# Substitutions in an antibody Fv against GroES

The target was the co-chaperonin GroES: MTKFKPLGDRILVKRVEAEERTSGGIVIPDTAKEKPIEGTVIAVGPGARDPQGNLIALEVKQGDRVLFGKWSGTEVKLSGEDYIVMKESDVFGTIA

The starting Fv, numbered sequentially along each chain, was: VH: EVQLVQSGAEVKKPGSSVKVSCKASGYTISEYATSWVRQAPGQGLEWMGVIYDLFDFTNYAQKFQGRVTITADESTSTAYMELSSLRSEDTAVYYCARSESITSPAFLYWGQGTLVTVSS VL: NFMLTQPHSVSESPGKTVTISCTRSSGNAYKFKVQWYQQRPGSAPTTVIYENNKRPSGVPDRFSGSIDSSSNSASLTISGLKTEDEADYYCQSSLDFGLYSVFGGGTKLTVL

Co-folded model of the target and the binder:
């Protein structure tokens, strides 16, 4: 498996798999439109630097459930699994 | 051949700490998530927490938050579970188990178990 | 966080079929994926079903698993029951992609 550590204010997110089961076992994704997407934060970067070089730490942490836009971030494949790399600013908020 | 070999049985006094080791053979421990599960005498399995060293991630069951610390050492392919402020109800067999992947959380490989007895 | 509920015990005669249920508490948005473990006295658990209905190598095909997503329930079914199947059986599921796991309370299977 390849280690991945986000840089700066980036985070690595795994999208929540909603219930997709039908009676025949066929899975149908429920994320069809412009609705916000829910995910779990897998890894976080150290934070961004301001113009003076001071570290601005992330508010989002590993394990947080987050809500973000369908078009946020960049999809990446790591060890056969799909993830999304995004900036913390792409996150609308955390859920419970 | 994949194997998880745990440290030997321990007898501890209340208020002390115990650190159980879990050595992985046939793979590098950082490549997979390792969970710790305990079983008190006559009781069921209870999940304690997980380390996923690939992402520098740990998570603990709320019941053990503040008392448990799970770590891993890539150089020796060994995971550790430390439980502090021991009480008599912490008497249990402690298991390490390997999760298959982040999306397939089955525990396909288990350590042999470590009996920790807490008595005054 | 969620809970998994199993019956405390089930019993059945050799050659018959037994089903052990596992019900997840409501309010969980994550896909319900269930593992089943067999534990004989004095031994570590071993996996008999993973990802609802898959068998690890070496597990007989008389062990099967199913899930009913509409009722948040899963079942372990053992057909052609043998005396060696007498054991404790645990279901397990996860939240947040295996980063948080829960076991059911366990079911003692007696083969008469």
């Amino acid at each position: 498996m390849t280690k991945f550590k986000p840089l700066g204010d980036r985070i690595l997110v795994k999208r929540v798999e909603a219930e997709e089961r039908t009676s025949g076992g066929i899975v149908i994704p429920d994320t069809a439109k412009e609705k916000p997407i829910e995910g779990t934060v897998i890894a976080v970067g150290p934070g961004a630097r301001d113009p003076q070089g001071n570290l601005i730490a992330l508010e989002v942490k590993q394990g947080d459930r987050v809500l973000f836009g369908k078009w946020s971030g960049t999809e990446v494949k790591l060890s056969g699994e799909d993830y999304i790399v995004m900036k913390e600013s792409d996150v609308f908020g955390t859920i419970a | 051949e994949v194997q998880l070999v745990q440290s030997g049985a321990e007898v501890k006094k209340p208020g002390s700490s115990v650190k159980v080791s879990c050595k992985a053979s046939g793979y590098t421990i950082s490549e997979y998530a390792t969970s710790w599960v305990r079983q008190a005498p006559g009781q069921g399995l209870e999940w304690m927490g997980v380390i996923y060293d690939l992402f520098d991630f740990t998570n603990y069951a709320q019941k053990f938050q503040g008392r448990v610390t799970i770590t891993a050492d890539e150089s020796t392919s060994t995971a550790y579970m430390e439980l502090s402020s021991l009480r008599s109800e912490d008497t249990a067999v402690y298991y390490c188990a390997r999760s298959e992947s982040i999306t397939s959380p089955a525990f396909l490989y288990w350590g042999q178990g470590t009996l920790v007895t807490v008595s005054s | 966080n969620f809970m998994l509920t199993q019956p405390h015990s089930v019993s059945e005669s050799p050659g018959k079929t037994v089903t052990i249920s596992c019900t997840r508490s409501s309010g969980n948005a994550y896909k319900f994926k269930v593992q089943w473990y067999q534990q004989r006295p004095g031994s570590a658990p071993t996996t008999v079903i993973y990802e609802n209905n898959k068998r690890p190598s070496g597990v007989p095909d008389r062990f099967s698993g199913s899930i009913d997503s509409s009722s948040n329930s899963a079942s372990l079914t053992i057909s052609g029951l043998k005396t060696e199947d007498e054991a404790d059986y645990y279901c397990q599921s996860s939240l947040d992609f295996g980063l948080y796991s829960v076991f059911g309370g366990g079911t003692k299977l007696t083969v008469l």

Every structure and binding effect described here was predicted by computation rather than measured.

1. With heavy-chain L54W, in CDR-H2, predicted binding was weaker than for the starting Fv, which remained the baseline. The leucine had rested against target M1, whereas the tryptophan could not be placed with confidence. Its double ring may have been too bulky for this spot, though the uncertain structure left the cause open.

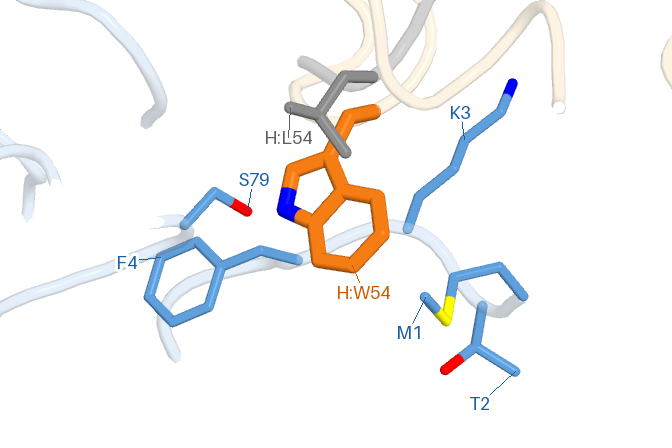
Heavy-chain L54W near target M1, T2, K3 and F4, with the old side chain in gray, the new one in orange and target residues in blue. Here and below, any dashes link polar atoms that lie close in one sampled model; the text follows the consensus of the predictions, so the two can differ.

2. Heavy-chain L54F, combined with light-chain F97A in CDR-L3, increased predicted affinity, and both substitutions entered the baseline. Heavy-chain F54 lay along target T2, K3 and F4 and formed a backbone-to-backbone hydrogen bond with F4. Light-chain A97 kept the old ring's contact with target K14 but gave up R15, V16 and T40. Elsewhere, light-chain K33 gained a salt bridge to target E17, and heavy-chain T103 lost its hydrogen bond to target E81. A closer fit to the target's N-terminal segment plausibly outweighed the losses, but neither substitution was tested alone.

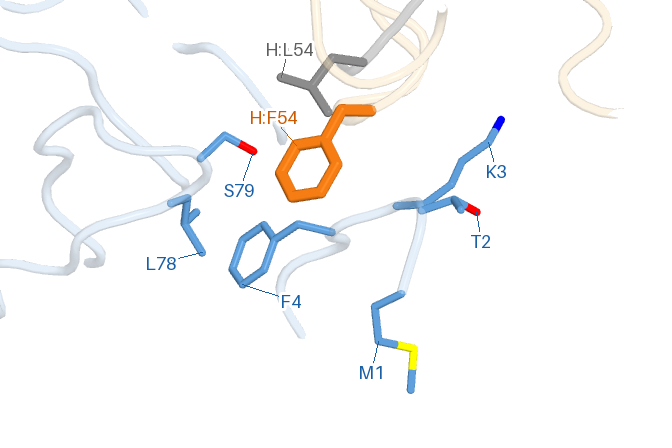
Heavy-chain L54F with target M1, T2, K3, F4 and L78.

3. The design carrying heavy-chain S30R in CDR-H1 and light-chain L99N in CDR-L3 was predicted to bind worse and was set aside. Arginine, like serine, only grazed target T2, and the light-chain change exchanged a marginal contact with target I42 for equally marginal ones with T40 and G63. Heavy-chain F54 lost its packing against target F4, which may have cost more than a new salt bridge between heavy-chain D56 and target K3 returned.

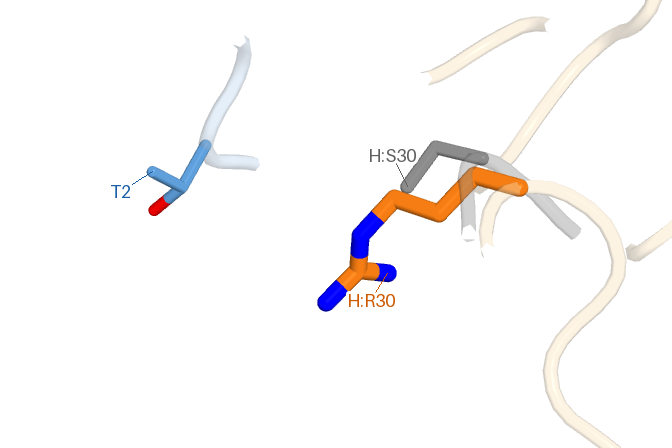
Heavy-chain S30R beside target T2.

4. Heavy-chain S30N and I102L were together predicted to be advantageous and were carried forward. Where serine had hardly reached the target, heavy-chain N30 hydrogen-bonded to the backbone of target T2, a role suited to its short amide side chain. In CDR-H3, L102 kept the contact with target Y83 and traded those with K14 and I42 for a backbone hydrogen bond to E81. Heavy-chain F55 also reached target L78. Either substitution, or both, could have supplied the gain.

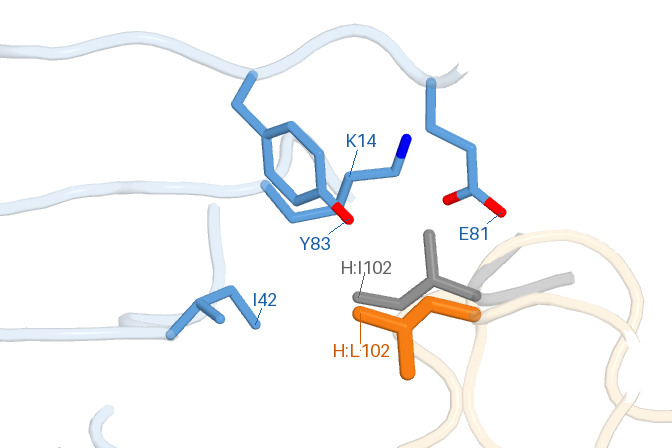
Heavy-chain I102L with target K14, I42, E81 and Y83.

5. Predicted affinity decreased with light-chain F32N in CDR-L1 and D96K in CDR-L3, so the baseline stood. Position 32 lost its backbone hydrogen bond to target E19, and position 96 shifted from target V16 to G63. Light-chain A29 also let go of target E19, and light-chain Y30 lost its packing on target V16 and its hydrogen bond to R65. The pair appeared to loosen much of CDR-L1.

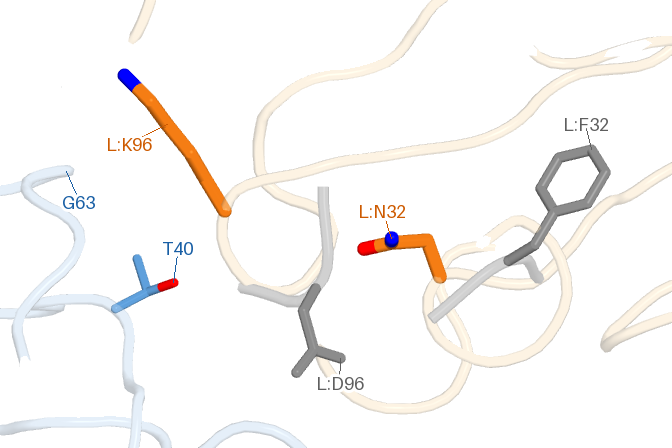
Light-chain D96K and F32N with target T40 and G63, the old binder overlaid on the new pose.

6. On its own, heavy-chain N30Y was predicted to be very damaging, and it was dropped. The tyrosine leaned on target T2 and hydrogen-bonded to the K3 backbone, replacing asparagine's bond to the T2 backbone. This suggested a preference for a compact polar group here, although the contacts did not explain so large a loss.

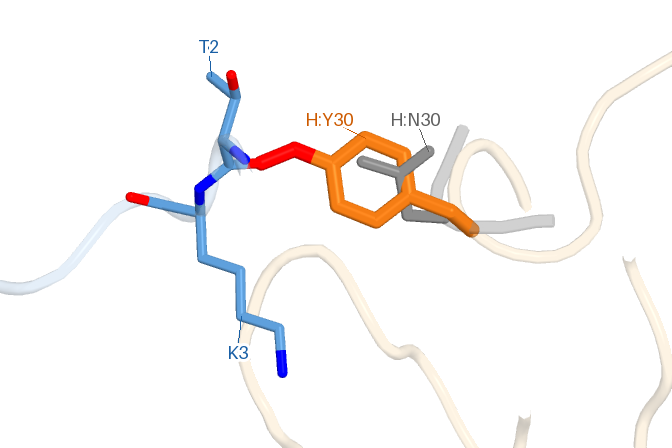
Heavy-chain N30Y next to target T2 and K3.

7. Light-chain Y30A in CDR-L1, paired with light-chain D96S, gave weaker predicted binding and was not kept. The tyrosine had packed against target V16 and R65 and hydrogen-bonded to R65, while alanine merely brushed E17. Light-chain S96 touched target T40 in place of V16, and the backbone bond between light-chain A29 and target E19 disappeared. Removing the ring probably cost both direct contact and support for the loop, though the serine may have contributed.

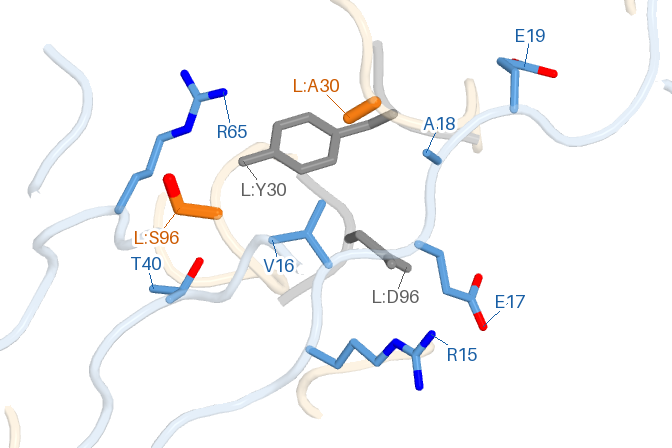
Light-chain Y30A and D96S with target V16, E17, E19, T40 and R65.

8. Heavy-chain D53H, in CDR-H2, sharply decreased predicted affinity, and the aspartate was retained. Its negative charge had formed a salt bridge with target K3. Histidine still touched and hydrogen-bonded to that lysine but offered no opposite charge. The hydrogen bonds from heavy-chain N30 and F54 to the target backbone also vanished, as did packing between heavy-chain F55 and target F4. The salt bridge therefore seemed to hold the target's N-terminal segment in position for its other partners.

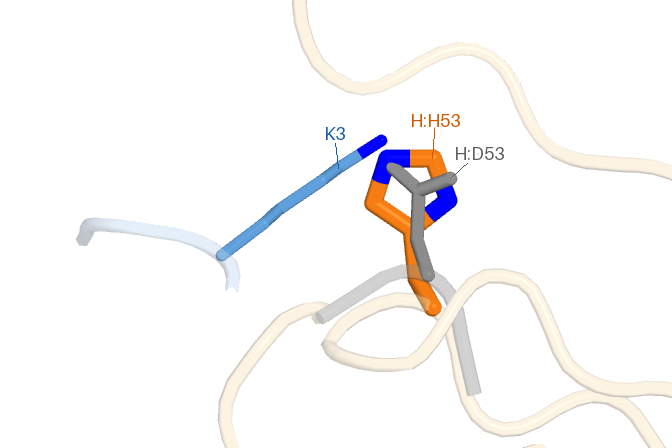
Heavy-chain D53H beside target K3.

9. The combination of light-chain Y30T and D96A was predicted to be harmful, leaving the baseline unchanged. Threonine only skimmed target V16, E17 and E19 and made no contact with R65, while position 96 again moved from target V16 to T40. A hydroxyl on so short a side chain apparently could not stand in for tyrosine's, but the effects of the two substitutions were not separated.

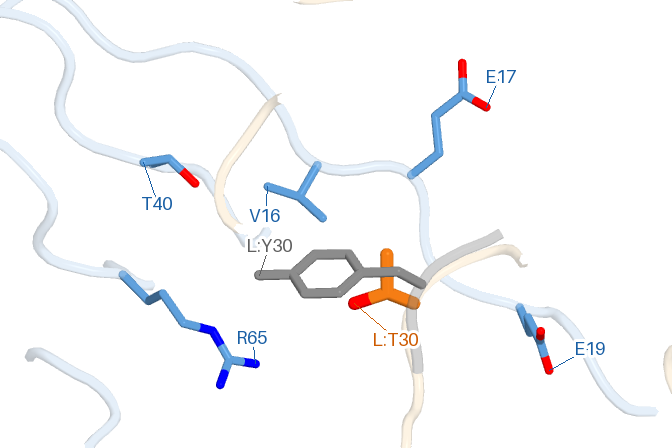
Light-chain Y30T with target V16, E17, E19, T40 and R65.

10. With heavy-chain L102N and T103R, both in CDR-H3, the design was predicted to bind worse and was discarded. Asparagine touched target E81 and replaced leucine's packing on Y83 with a hydrogen bond. Unlike the barely engaged threonine, arginine formed salt bridges with target E17 and D82, but it also came close to the positive charge of target K14. That repulsion, the lost hydrophobic contact, or both may have outweighed the new bridges.

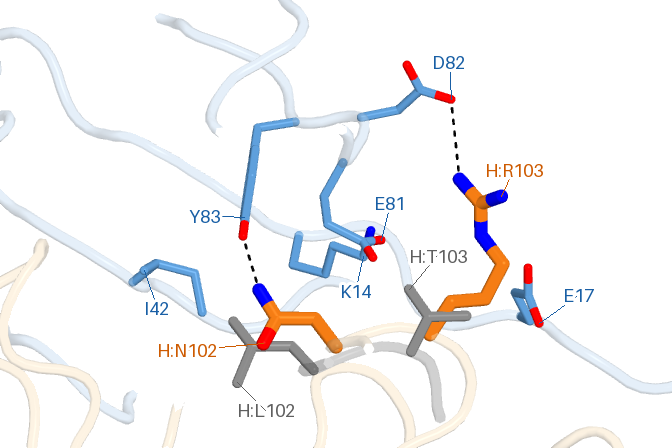
Heavy-chain L102N and T103R with target K14, E17, E81, D82 and Y83.

11. Predicted binding was weaker after heavy-chain F55L in CDR-H2 and S101Q in CDR-H3, and neither was adopted. The phenylalanine had spanned a hydrophobic patch of target F4, L12, I42, L78 and Y83, of which leucine missed L78. Glutamine lay against target E81 without serine's hydrogen bond, and heavy-chain L102 came away from target Y83. Poorer coverage of the patch and the lost polar bond were both plausible causes.

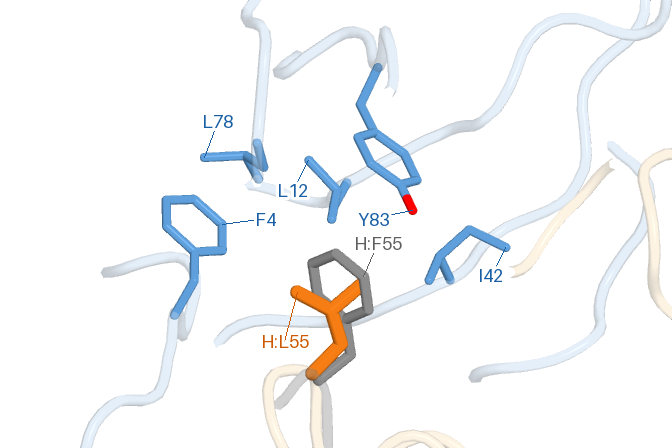
Heavy-chain F55L among target F4, L12, I42, L78 and Y83.

12. Heavy-chain F55V with light-chain D96N lowered predicted affinity, so the baseline was kept. Valine preserved the backbone hydrogen bond to target Q62 but reached only I42 within the hydrophobic patch. Light-chain N96 had no stable contact to replace aspartate's with target V16. Heavy-chain F54 picked up target L78, which apparently did not make up for these losses.

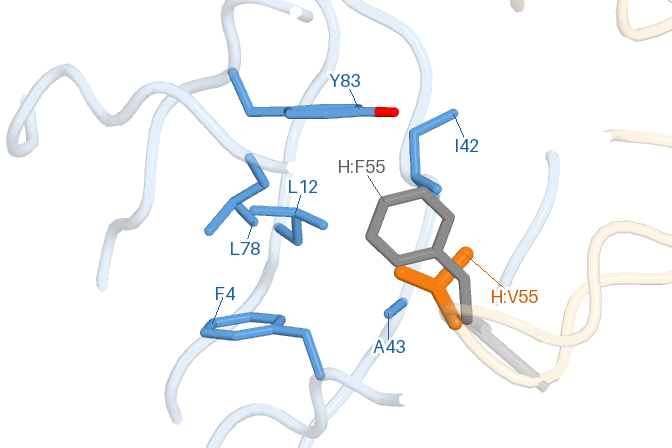
Heavy-chain F55V with target F4, L12, I42, A43, L78 and Y83.

13. The single substitution heavy-chain T103S was predicted to be helpful and joined the baseline. Threonine had made only glancing contact with target K14 and E81, whereas serine hydrogen-bonded to E81 through both its backbone and its side chain. Removing the methyl group probably let the hydroxyl and the loop settle against the carboxylate.

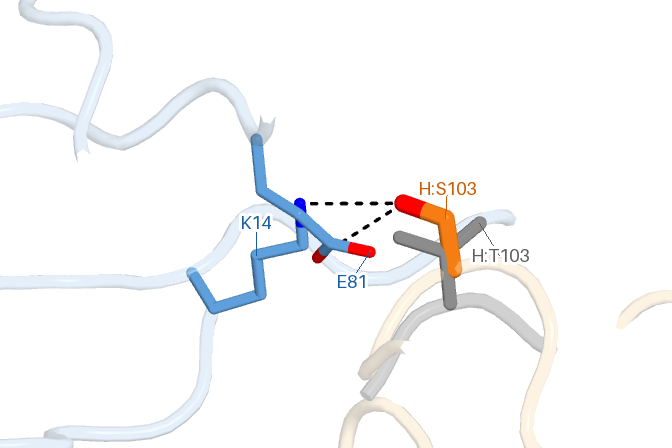
Heavy-chain T103S near target K14 and E81.

14. Heavy-chain N30R plus light-chain Y30L made predicted binding much weaker, and the design was rejected. In the baseline, the asparagine hydrogen-bonded to both the backbone and side chain of target T2, which arginine scarcely touched. The tyrosine had packed against target V16 and R65 and bonded to E38 and R65, while leucine held no steady contact. The salt bridge from light-chain R24 to target E19 was also lost. Disturbing an anchor on each chain at once may explain the size of the drop.

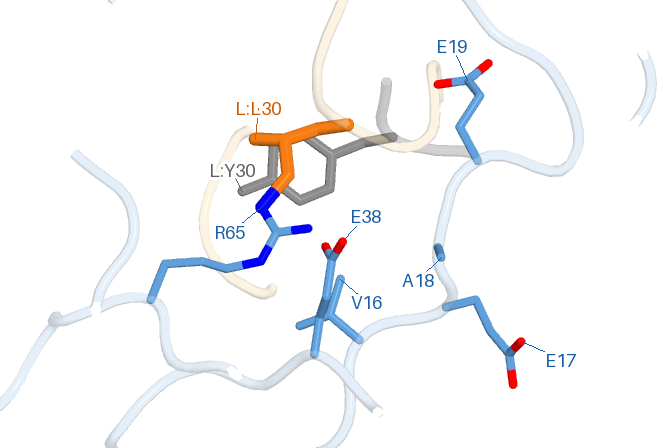
Light-chain Y30L with target V16, E17, E19, E38 and R65.

15. Heavy-chain S103H and light-chain Y30N were jointly predicted to be damaging and were not carried forward. Histidine kept only the backbone hydrogen bond to target E81, and heavy-chain S101 lost its bond to the same glutamate. Asparagine still bonded to target R65 but lacked tyrosine's packing and its bond to E38. Each replacement seemed to do only part of its predecessor's job.

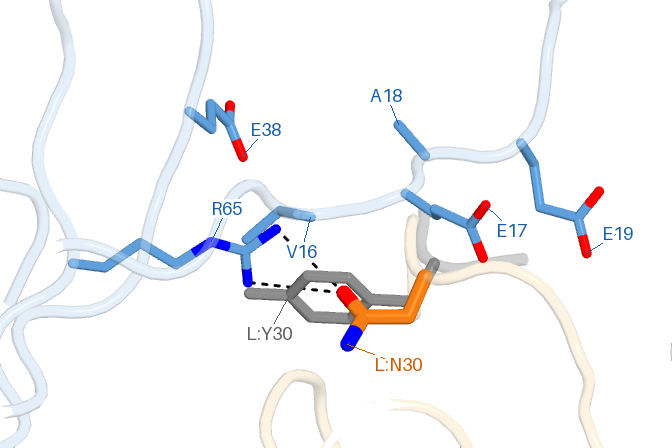
Light-chain Y30N with target V16, E17, E19, E38 and R65.

Design 13 was the best overall, with much stronger predicted binding than the starting Fv and a confidently modelled interface. It carried heavy-chain S30N, L54F, I102L and T103S and light-chain F97A, giving this sequence: VH: EVQLVQSGAEVKKPGSSVKVSCKASGYTINEYATSWVRQAPGQGLEWMGVIYDFFDFTNYAQKFQGRVTITADESTSTAYMELSSLRSEDTAVYYCARSESLSSPAFLYWGQGTLVTVSS VL: NFMLTQPHSVSESPGKTVTISCTRSSGNAYKFKVQWYQQRPGSAPTTVIYENNKRPSGVPDRFSGSIDSSSNSASLTISGLKTEDEADYYCQSSLDAGLYSVFGGGTKLTVL

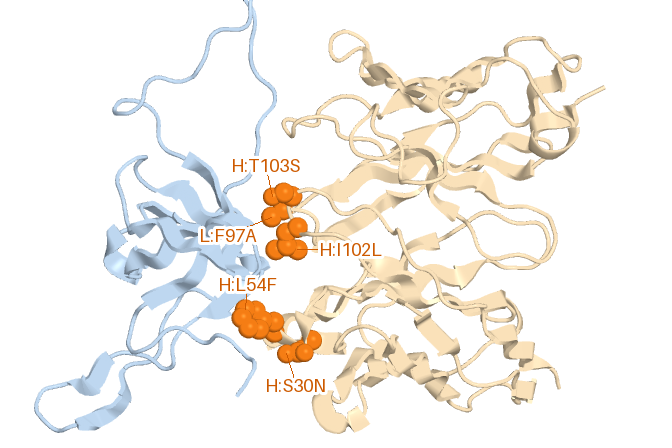
The whole final complex, with the target in pale blue, the binder in pale orange and side chains that differ from the start as orange spheres.

Against GroES, the predictions favored an aromatic CDR-H2 surrounded by short polar side chains. Heavy-chain F55 covered the hydrophobic patch around target I42 and Y83, flanked by heavy-chain F57 and L102, while heavy-chain F54 lay along target T2 to F4. That N-terminal segment also called for a negative charge at heavy-chain 53, facing target K3, and a small amide at heavy-chain 30, facing target T2. Single substitutions at these two positions caused large predicted losses. Target E81 was best served by serines at heavy-chain 101 and 103.

On the light chain, the predictions favored tyrosine at 30, with its ring against target V16 and R65 and hydrogen bonds to E38 and R65, although every replacement came with a second substitution. They also favored keeping the CDR-L1 backbone paired with target E17 and E19, whose charges were matched by light-chain K33 and R24. Alanine sufficed at light-chain 97 alongside heavy-chain F54, and the role of light-chain D96 was never isolated.

The clearest things to avoid, by these predictions, were tryptophan at heavy-chain 54, tyrosine at heavy-chain 30 and histidine in place of the acid at heavy-chain 53. Paired substitutions also argued against shrinking heavy-chain F55, removing the ring of light-chain Y30, and placing a large or positive side chain at heavy-chain 103, close to target K14.